# Learning a binding site on a DUF2147 domain-containing protein, one variant at a time

The target is a DUF2147 domain-containing protein from Alphaproteobacteria.

Target sequence: MTASAAATDVFGVWATKDGTGHVEIAPCGQSACGTVIWGEPGSGAPTDEKNPDPALRSRQIIGLRILGNFTRSPSGWVNGRIYDPKSGNTYRSEMAAQANGALHVKGCIAPMLCRTEVWRRVR

Starting nanobody, with residues counted sequentially along the chain: QVQLQESGGGLVQPGGSLRLSCAASGTDLSRNPNGWYRQAPGKERELVASINTLGNTNYAESVEGRFTISRDNVKNTLYLQMNSLKPEDTAMYYCRDFGTGSWGQGTQVTVSS

Co-folded model of the target and the binder:
Amino acid sequence: MTASAAATDVFGVWATKDGTGHVEIAPCGQSACGTVIWGEPGSGAPTDEKNPDPALRSRQIIGLRILGNFTRSPSGWVNGRIYDPKSGNTYRSEMAAQANGALHVKGCIAPMLCRTEVWRRVR
Amino acid sequence: QVQLQESGGGLVQPGGSLRLSCAASGTDLSRNPNGWYRQAPGKERELVASINTLGNTNYAESVEGRFTISRDNVKNTLYLQMNSLKPEDTAMYYCRDFGTGSWGQGTQVTVSS
């Protein structure tokens, strides 16, 4: 028998919506944390140059934590944060593994103003 | 068939050390996050330490500075070095591969004078 979606939950390696990045999600304390482990050559800058804090702009995108501070709930992982290095924005986030094997990653710029992206499992 | 086999548990006095091993077959530990959990009697299973594919580690606050997770990708084996052991570290310890969701059978650690 193969592992079910419940057995792996959100953990593992995911391709972002446009396929240009891979994010690895692993447990961190009672939370889940996502780290960029690959970026398609030419799809963006190799450094965090859009960060609003100039002191952080030289850090590498590969190895950067972009998902964190989630609380586990029956419906998924809630009240977290996602950082988008292409824009420099941080959003309130939720994520939940789906029965079809996809990961729904929701980001909210304001209360009631949210988008959901669909990420696909790489491994 | 994924198999995770823990070893290295035992009885130690407070302040002692143990090294736990988790040998894996049927999965490549280097391709996904891995972790050690523990479950003490009457308590829920809790994450103790995790390591991701880049080698980044994370620890429960109660073990930080005393425990070290590592992985040998050649031997396909996950380790937990446990130093300065305390009675509250007494638990069944399990390894987990997050790529498959698989658990080992567990190894008992007992810290008692």

The structures described here are computed models, and every effect on binding is likewise a computed estimate that no experiment has tested.

## 1. T53S + T100S

The starting design is the first incumbent, the design each variant must beat. The binder's Thr53, in the second binding loop (CDR2), makes a backbone hydrogen bond and a side-chain hydrogen bond to the target's Glu24, and also packs against it. Thr100, in CDR3, only grazes Ala3, Ala7 and Thr8. Both become serine.

The pair is predicted to be harmless, with no clear gain, so the incumbent stays. Ser53 keeps both hydrogen bonds to Glu24 but loses the packing, while Ser100 has no lasting contact. Serine shares threonine's hydroxyl group, which probably explains why so little changes.

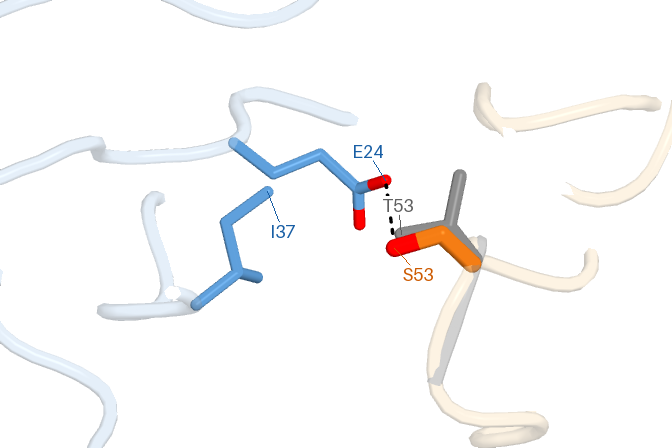
Close-up of T53S near the target's Glu24 and Ile37, with the old side chain gray, the new one orange and the target's residues blue. Throughout, dashed lines are the polar contacts of just the one model drawn; a bond that most other predictions lack is treated as absent in the text.

## 2. N32E + L54E

Asn32, in CDR1, lightly touches the target's Gly12, Val13, Glu24 and Arg123. Leu54, in CDR2, packs against Ile37. Both changes bring in glutamate.

This variant is a far poorer predicted binder, and the incumbent stays. The model no longer places the nanobody with confidence, so there are no new contacts to read. One likely problem is that a charged Glu54 is a poor match for nonpolar Ile37.

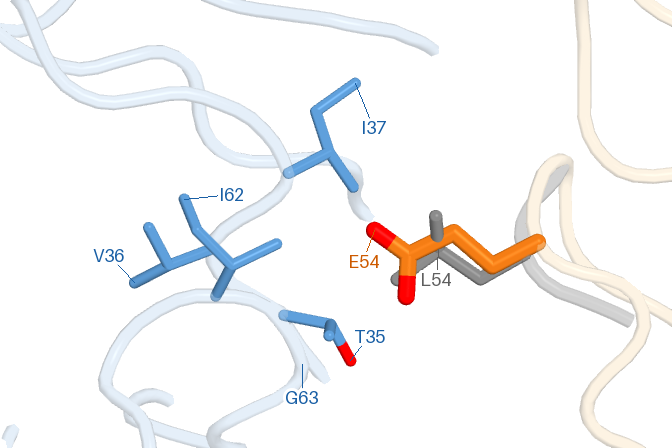
Close-up of L54E, laid onto the incumbent's pose, near the target's Thr35, Val36 and Ile37.

## 3. N32Y + N52D

Asn32 changes again, this time to tyrosine. Asn52, in CDR2, becomes aspartate; in the incumbent its side chain hydrogen-bonds to the target's Glu24 and packs against it.

The variant is a poorer predicted binder, though the drop is smaller than in the previous trial. Neither new residue has a dependable position, and the incumbent stays. Asp52 would probably put a second negative charge beside Glu24, where the two should repel.

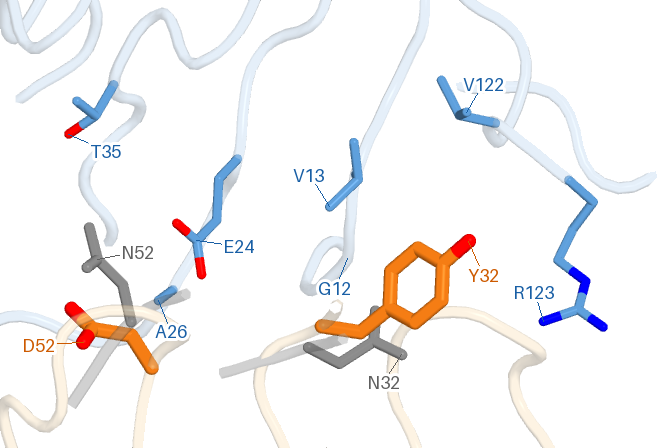
Close-up of N32Y and N52D near the target's Gly12, Glu24 and Arg123.

## 4. N32D + N58I

Asn32 now becomes aspartate, and Asn58, a CDR2 residue packed against the target's Cys28, becomes isoleucine.

The prediction is far poorer, so neither change is kept. Again the pose is too uncertain to yield contacts. Asp32 may suffer from lying near the negative charge of Glu24, as Glu32 would have; the trial cannot say how much of the loss belongs to Ile58.

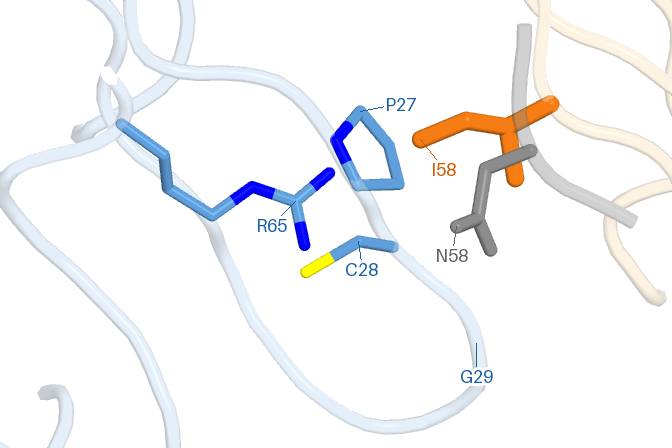
Close-up of N58I near the target's Pro27, Cys28 and Gly29.

## 5. N32K + N52S

Here Asn32, with its light contacts, becomes lysine. Asn52, with its hydrogen bond to Glu24, becomes serine.

This variant is a better predicted binder and becomes the incumbent, so Lys32 and Ser52 are carried forward. Lys32 packs against the target's Arg123, while Ser52 only grazes Glu24. The nanobody also shifts: Pro33 gains packing on Gly12, and Ser50 and Asn58 gain packing on Pro27, but Ser50 and Arg96 each lose a hydrogen bond and Leu54 leaves Ile37. A positive charge near Glu24 may help, although Lys32 also lies against positively charged Arg123, so the explanation is incomplete.

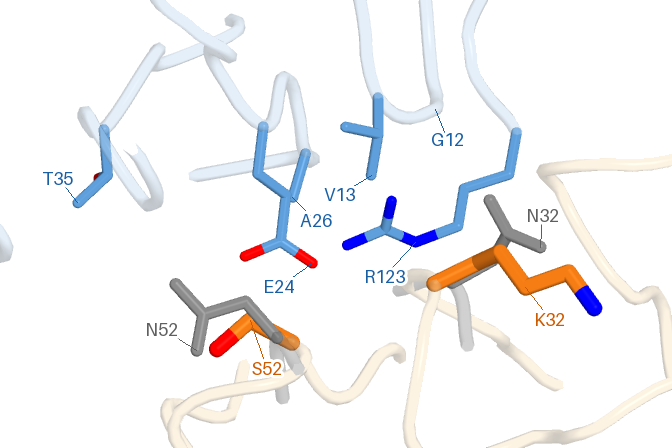
Close-up of N32K and N52S near the target's Gly12, Glu24 and Arg123.

## 6. P33L + S50D + T53S

Three changes are made to the new incumbent. Pro33, in CDR1, packs against the target's Gly12 and Glu24 and becomes leucine. Ser50, in CDR2, packs against Pro27 and becomes aspartate. Thr53, still hydrogen-bonded to Glu24, becomes serine.

The result is a far poorer predicted binder with no reliable pose, and the incumbent stays. T53S looked harmless in the first trial, so suspicion falls on the other two, which this trial cannot separate. Asp50 would set a charge against nonpolar Pro27, a plausible mismatch.

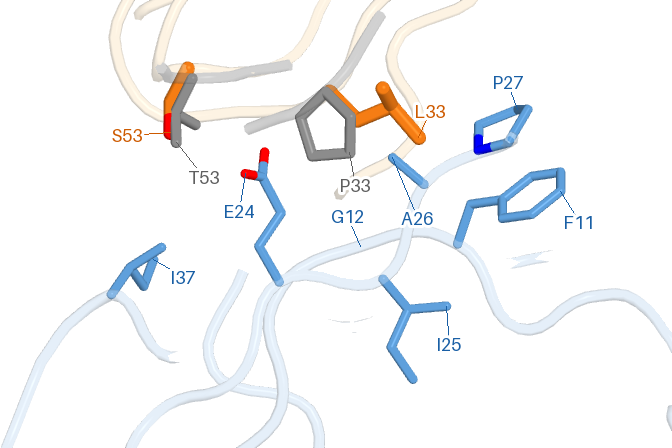
Close-up of P33L and T53S, laid onto the incumbent's pose, near the target's Gly12, Glu24 and Ala26.

## 7. R31N + F98W

Arg31, in CDR1, makes a backbone hydrogen bond to the target's Arg123 and packs against it, which places two positive charges close together. It becomes asparagine. Phe98, in CDR3, packs on Phe11 and makes a backbone hydrogen bond to Arg121. It becomes tryptophan.

Together the changes are predicted to be helpful, and both are carried forward in a new incumbent. Asn31 keeps the backbone hydrogen bond and the packing, and Trp98 now reaches both Phe11 and Pro27. Gly99 loses a backbone hydrogen bond to Arg121. Relief of the repulsion at Arg123 and a larger aromatic surface are both reasonable explanations, but their shares are unknown.

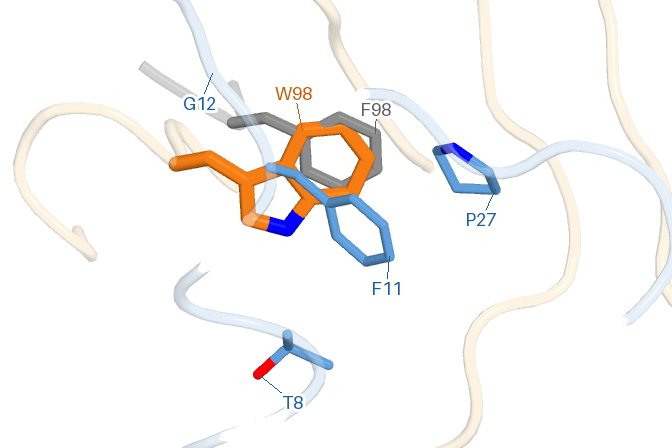
Close-up of F98W near the target's Phe11, Gly12 and Pro27.

## 8. L54F + R96N + G99S

All three old residues make only light contact in the incumbent: Leu54 with the target's Glu24 and Thr35, Arg96 with Thr8 and Asp9, and Gly99 with Arg121. They become phenylalanine, asparagine and serine.

Slight contacts do not mean a small effect here. The variant is a far poorer predicted binder, its pose is unreliable, and the incumbent stays. R96N removes a positive charge near Asp9, which may account for part of the loss.

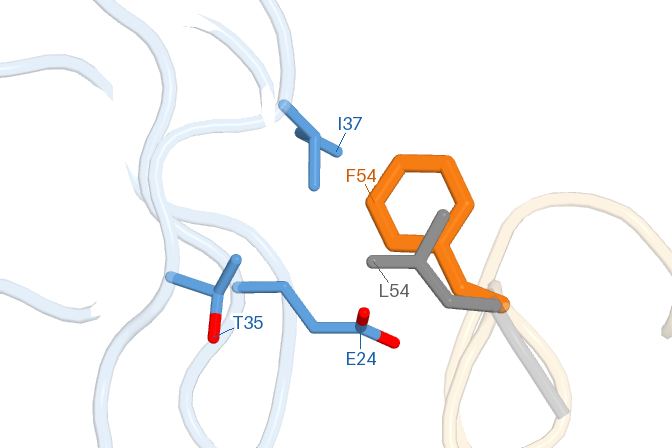
Close-up of L54F, laid onto the incumbent's pose, near the target's Glu24, Thr35 and Ile37.

## 9. P33A + S52R + G99S

Pro33, packed on the target's Gly12 and Glu24, becomes alanine. Ser52, which lightly touches Glu24 and Ala26, becomes arginine. Gly99, beside Arg121, becomes serine.

The variant is a far poorer predicted binder, and the incumbent stays, yet this time the model does give contacts. Ala33 makes a backbone hydrogen bond to Glu24 and packs on it, but no longer packs on Gly12. The side chain of Arg52 hydrogen-bonds to the backbone of Glu24, Ala26 and Cys33, and Ser99 packs on Arg123. Thr53 loses its packing on Glu24. On paper the interface looks richer, so the contacts do not explain the drop.

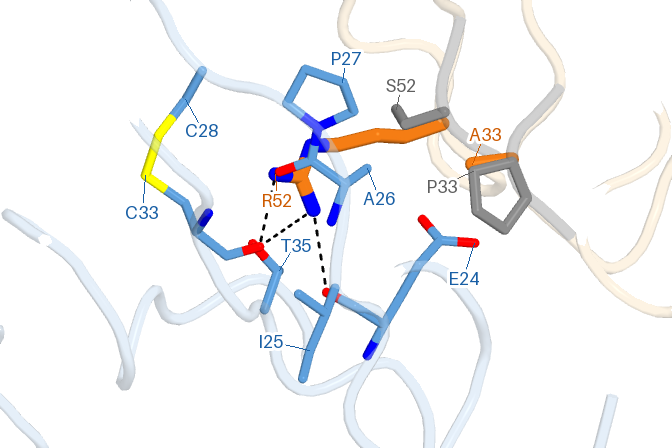
Close-up of P33A and S52R near the target's Glu24, Ala26 and Cys33.

## 10. P33D + S50T + G99Y

Pro33 becomes aspartate, Ser50 at the target's Pro27 becomes threonine, and Gly99 near Arg121 becomes tyrosine.

Predicted binding is far poorer, the pose is lost, and the incumbent stays. Asp33 would bring a negative charge to a spot that touches Glu24, so repulsion is a likely contributor. The other two changes may add to it.

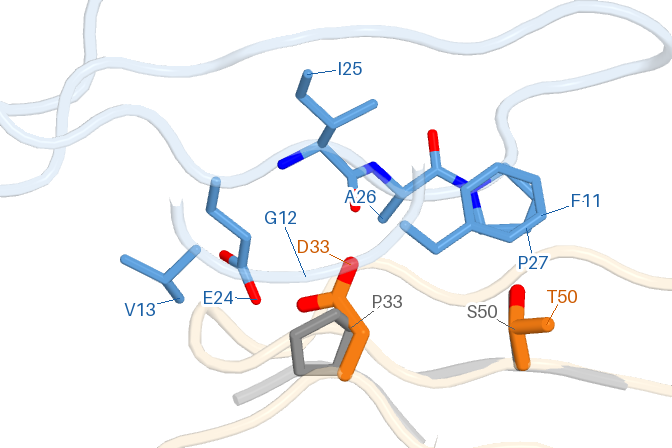
Close-up of P33D and S50T, laid onto the incumbent's pose, near the target's Gly12, Glu24 and Pro27.

## 11. K32H + T53H + N58M

Lys32 packs on the target's Arg123, and Thr53 holds Glu24 through its two hydrogen bonds; both become histidine. Asn58 packs on Pro27 and Cys28, and its side chain hydrogen-bonds to the backbone of Gly29. It becomes methionine.

This is another far poorer predicted binder, without a trustworthy pose, and none of the changes is kept. Methionine's nonpolar side chain is a poor replacement for asparagine's hydrogen bond at Gly29, though the two histidines could matter just as much.

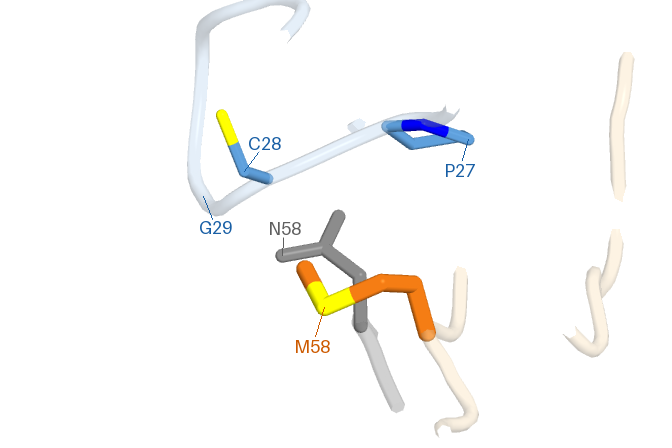
Close-up of N58M near the target's Pro27, Cys28 and Gly29.

## 12. N58D + G99R

Asn58, with the same contacts as before, becomes aspartate, a residue of similar size that carries a negative charge. Gly99, which lightly touches the target's Arg121, becomes arginine.

The variant is far poorer by prediction, and the incumbent stays. Asp58 still packs on Cys28 and keeps the side-chain hydrogen bond to the backbone of Gly29, but its packing on Pro27 is gone. Arg99 packs on Arg121, and that pairing of like charges may be part of the trouble.

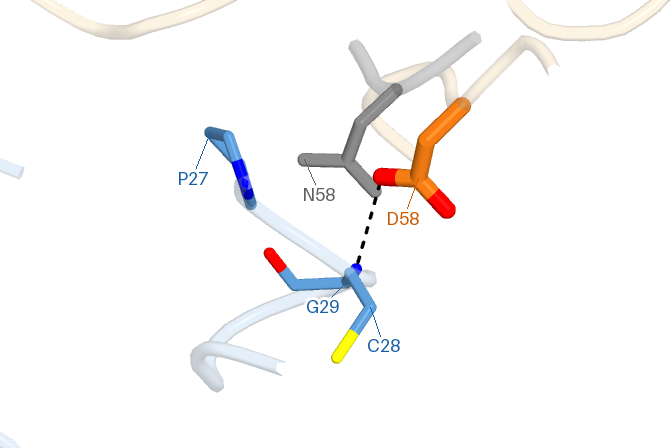
Close-up of N58D near the target's Pro27, Cys28 and Gly29.

## 13. N31T + S50L + L54I

Asn31, which makes a backbone hydrogen bond to the target's Arg123 and packs on it, becomes threonine. Ser50, on Pro27, becomes leucine. Leu54, which grazes Glu24 and Thr35, becomes isoleucine.

The combination is a far poorer predicted binder, no firm pose emerges, and the incumbent stays. Leu50 is much bulkier than serine and may crowd the contact with Pro27, but the trial does not isolate it.

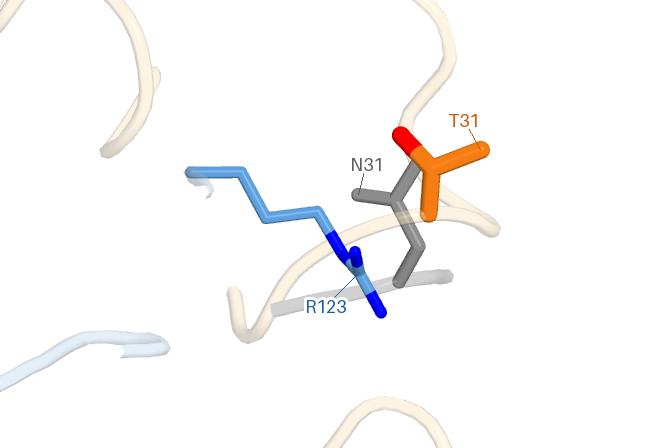
Close-up of N31T near the target's Arg123.

## 14. L54A + R96D

Leu54 becomes alanine, and Arg96, which lightly touches the target's Thr8 and Asp9, becomes aspartate.

The outcome is again far poorer, with no dependable pose, so the incumbent stays. Asp96 would replace a positive charge near Asp9 with a negative one, turning likely attraction into likely repulsion.

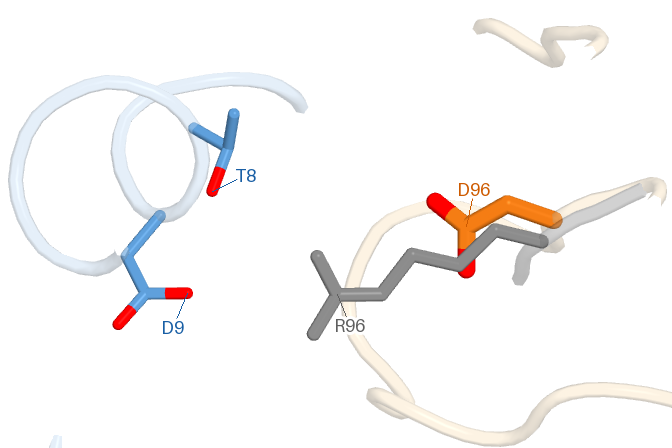
Close-up of R96D, laid onto the incumbent's pose, near the target's Thr8 and Asp9.

## 15. D28N + T53S + L54G

Asp28, in CDR1, has no lasting contact with the target and becomes asparagine. Thr53, with its two hydrogen bonds to Glu24, becomes serine. Leu54, which lightly touches Glu24 and Thr35, becomes glycine.

This variant is a better predicted binder, and all three changes pass into the new incumbent. Asn28 still makes no steady contact. Ser53 keeps both hydrogen bonds but not the packing, and Gly54 only brushes Glu24. With no contact gained at these positions, the improvement remains unexplained.

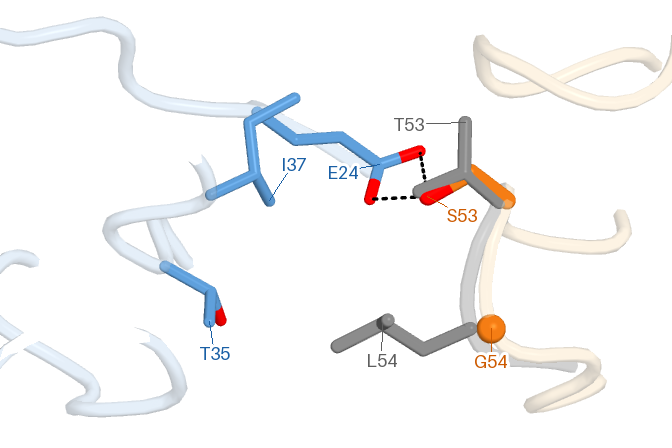
Close-up of T53S and L54G near the target's Glu24, Thr35 and Ile37.

## 16. P33T + N58T

Pro33, on the target's Gly12 and Glu24, becomes threonine. So does Asn58, which packs on Pro27, Cys28 and Gly29 and uses its side chain to hydrogen-bond to the backbone of Gly29.

The variant is a far poorer predicted binder whose pose cannot be trusted, and the incumbent stays. Threonine is shorter than asparagine and may not reach Gly29 as well, though P33T could equally be to blame.

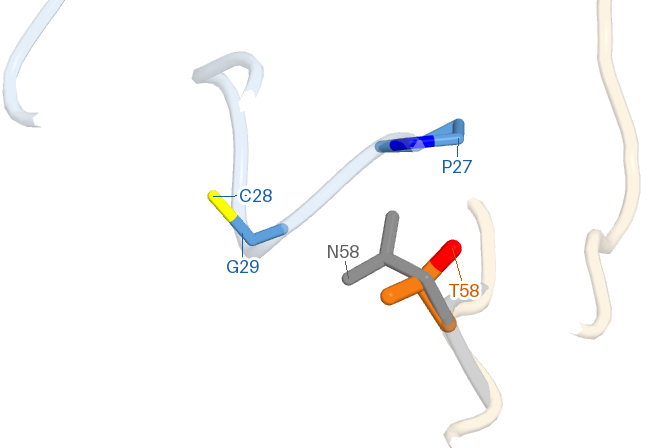
Close-up of N58T, laid onto the incumbent's pose, near the target's Pro27, Cys28 and Gly29.

## 17. S50Y + S52Y + S53A

Three neighbouring CDR2 serines change. Ser50, on the target's Pro27, and Ser52, lightly touching Glu24 and Ala26, become tyrosine. Ser53, with its backbone and side-chain hydrogen bonds to Glu24, becomes alanine.

Predicted binding falls far below that of the incumbent, which stays, and the pose is no longer clear. Alanine has no hydroxyl group, so it cannot supply the side-chain hydrogen bond to Glu24. The two bulky tyrosines may also contribute.

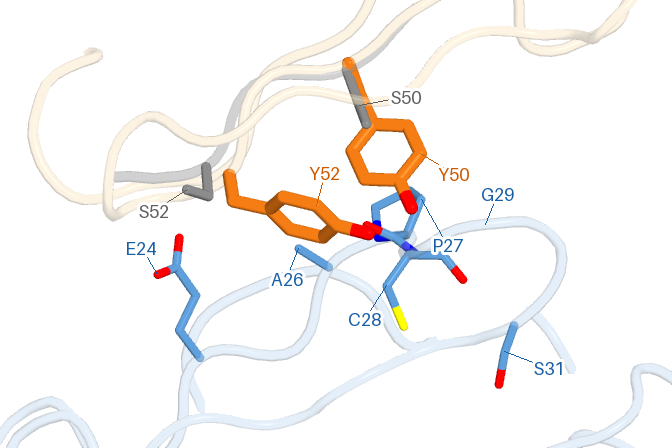
Close-up of S50Y and S52Y, laid onto the incumbent's pose, near the target's Glu24, Ala26 and Pro27.

## 18. P33E + S53L

Pro33, against the target's Gly12 and Glu24, becomes glutamate, and Ser53, hydrogen-bonded to Glu24, becomes leucine.

The pair is predicted to be very harmful, leaves no convincing pose, and is dropped. Both changes look unfavorable beside Glu24: one adds a like charge, and the other removes a hydrogen-bonding side chain.

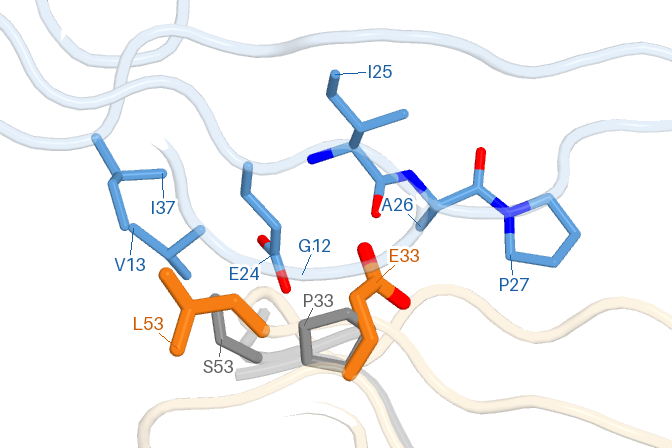
Close-up of P33E and S53L, laid onto the incumbent's pose, near the target's Gly12, Glu24 and Ile37.

## 19. N31Q + W98R

Asn31 makes a backbone hydrogen bond and a side-chain hydrogen bond to the target's Arg123, and packs on it. It becomes glutamine. Trp98, which packs on Phe11 and makes a backbone hydrogen bond to Arg121, becomes arginine.

This variant is a far poorer predicted binder with no settled pose, and the incumbent stays. Arg98 would give up the aromatic contact with Phe11 and bring a positive charge near Arg121, a likely double cost.

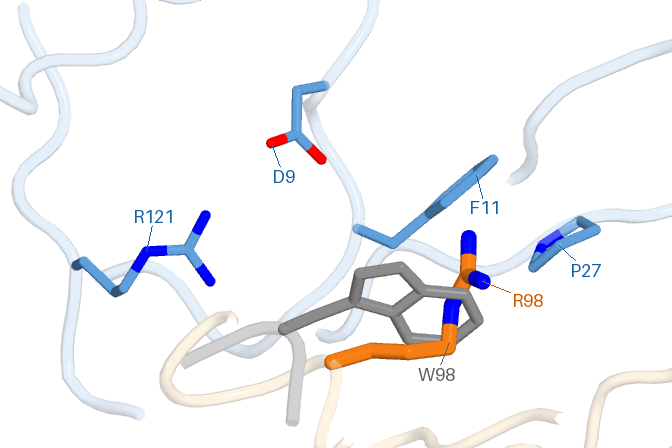
Close-up of W98R, laid onto the incumbent's pose, near the target's Phe11, Pro27 and Arg121.

## The best design

The overall best is the variant from trial 15. It differs from the starting design by D28N + R31N + N32K + N52S + T53S + L54G + F98W, and it is a far better predicted binder than that start.

Final sequence: QVQLQESGGGLVQPGGSLRLSCAASGTNLSNKPNGWYRQAPGKERELVASISSGGNTNYAESVEGRFTISRDNVKNTLYLQMNSLKPEDTAMYYCRDWGTGSWGQGTQVTVSS

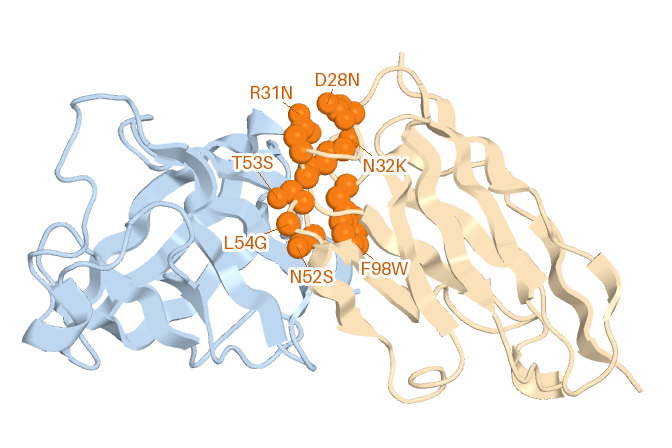
The whole final complex, with the target pale blue, the binder pale orange and the side chains that differ from the start shown as orange spheres.

## What this target wants from a binder

Every variant combined at least two changes, so these lessons describe what the predictions favor, not the proven effect of single residues.

At the target's Glu24, they favor a small hydroxyl side chain at binder position 53. Serine and threonine both keep the two hydrogen bonds, whereas histidine, alanine and leucine appear only in far poorer variants. Nearby, position 52 does best as serine; aspartate, arginine and tyrosine all accompany losses. Proline at 33 packs on Gly12 and Glu24, and none of its five replacements, whether small, bulky or acidic, comes with a gain.

Around Pro27, Cys28 and Gly29, the predictions favor serine at 50 and asparagine at 58. Every replacement tried at 50 is larger than serine. At 58, the side chain should pack and also hydrogen-bond to the backbone of Gly29, yet aspartate keeps that bond in a failing variant, so the bond alone is not enough.

At Arg123, asparagine at 31 and lysine at 32 are favored. Acidic residues, tyrosine and histidine at 32 all come with poorer predictions. In CDR3, tryptophan at 98 suits Phe11, and arginine at 96 forms a salt bridge with Asp9 in the final model, so a positive charge is worth keeping there. Glycine is the safest choice at 99, where serine, tyrosine and arginine appear only in far poorer variants, and at 54 it is the only replacement for leucine found in an improved one.

What to avoid follows from this: negative charge near Glu24 or Asp9, extra positive charge near Arg121, and bulk at position 50. Contact counting also has limits, since one variant gained hydrogen bonds and still fared far worse, while another improved with no new contact to explain it.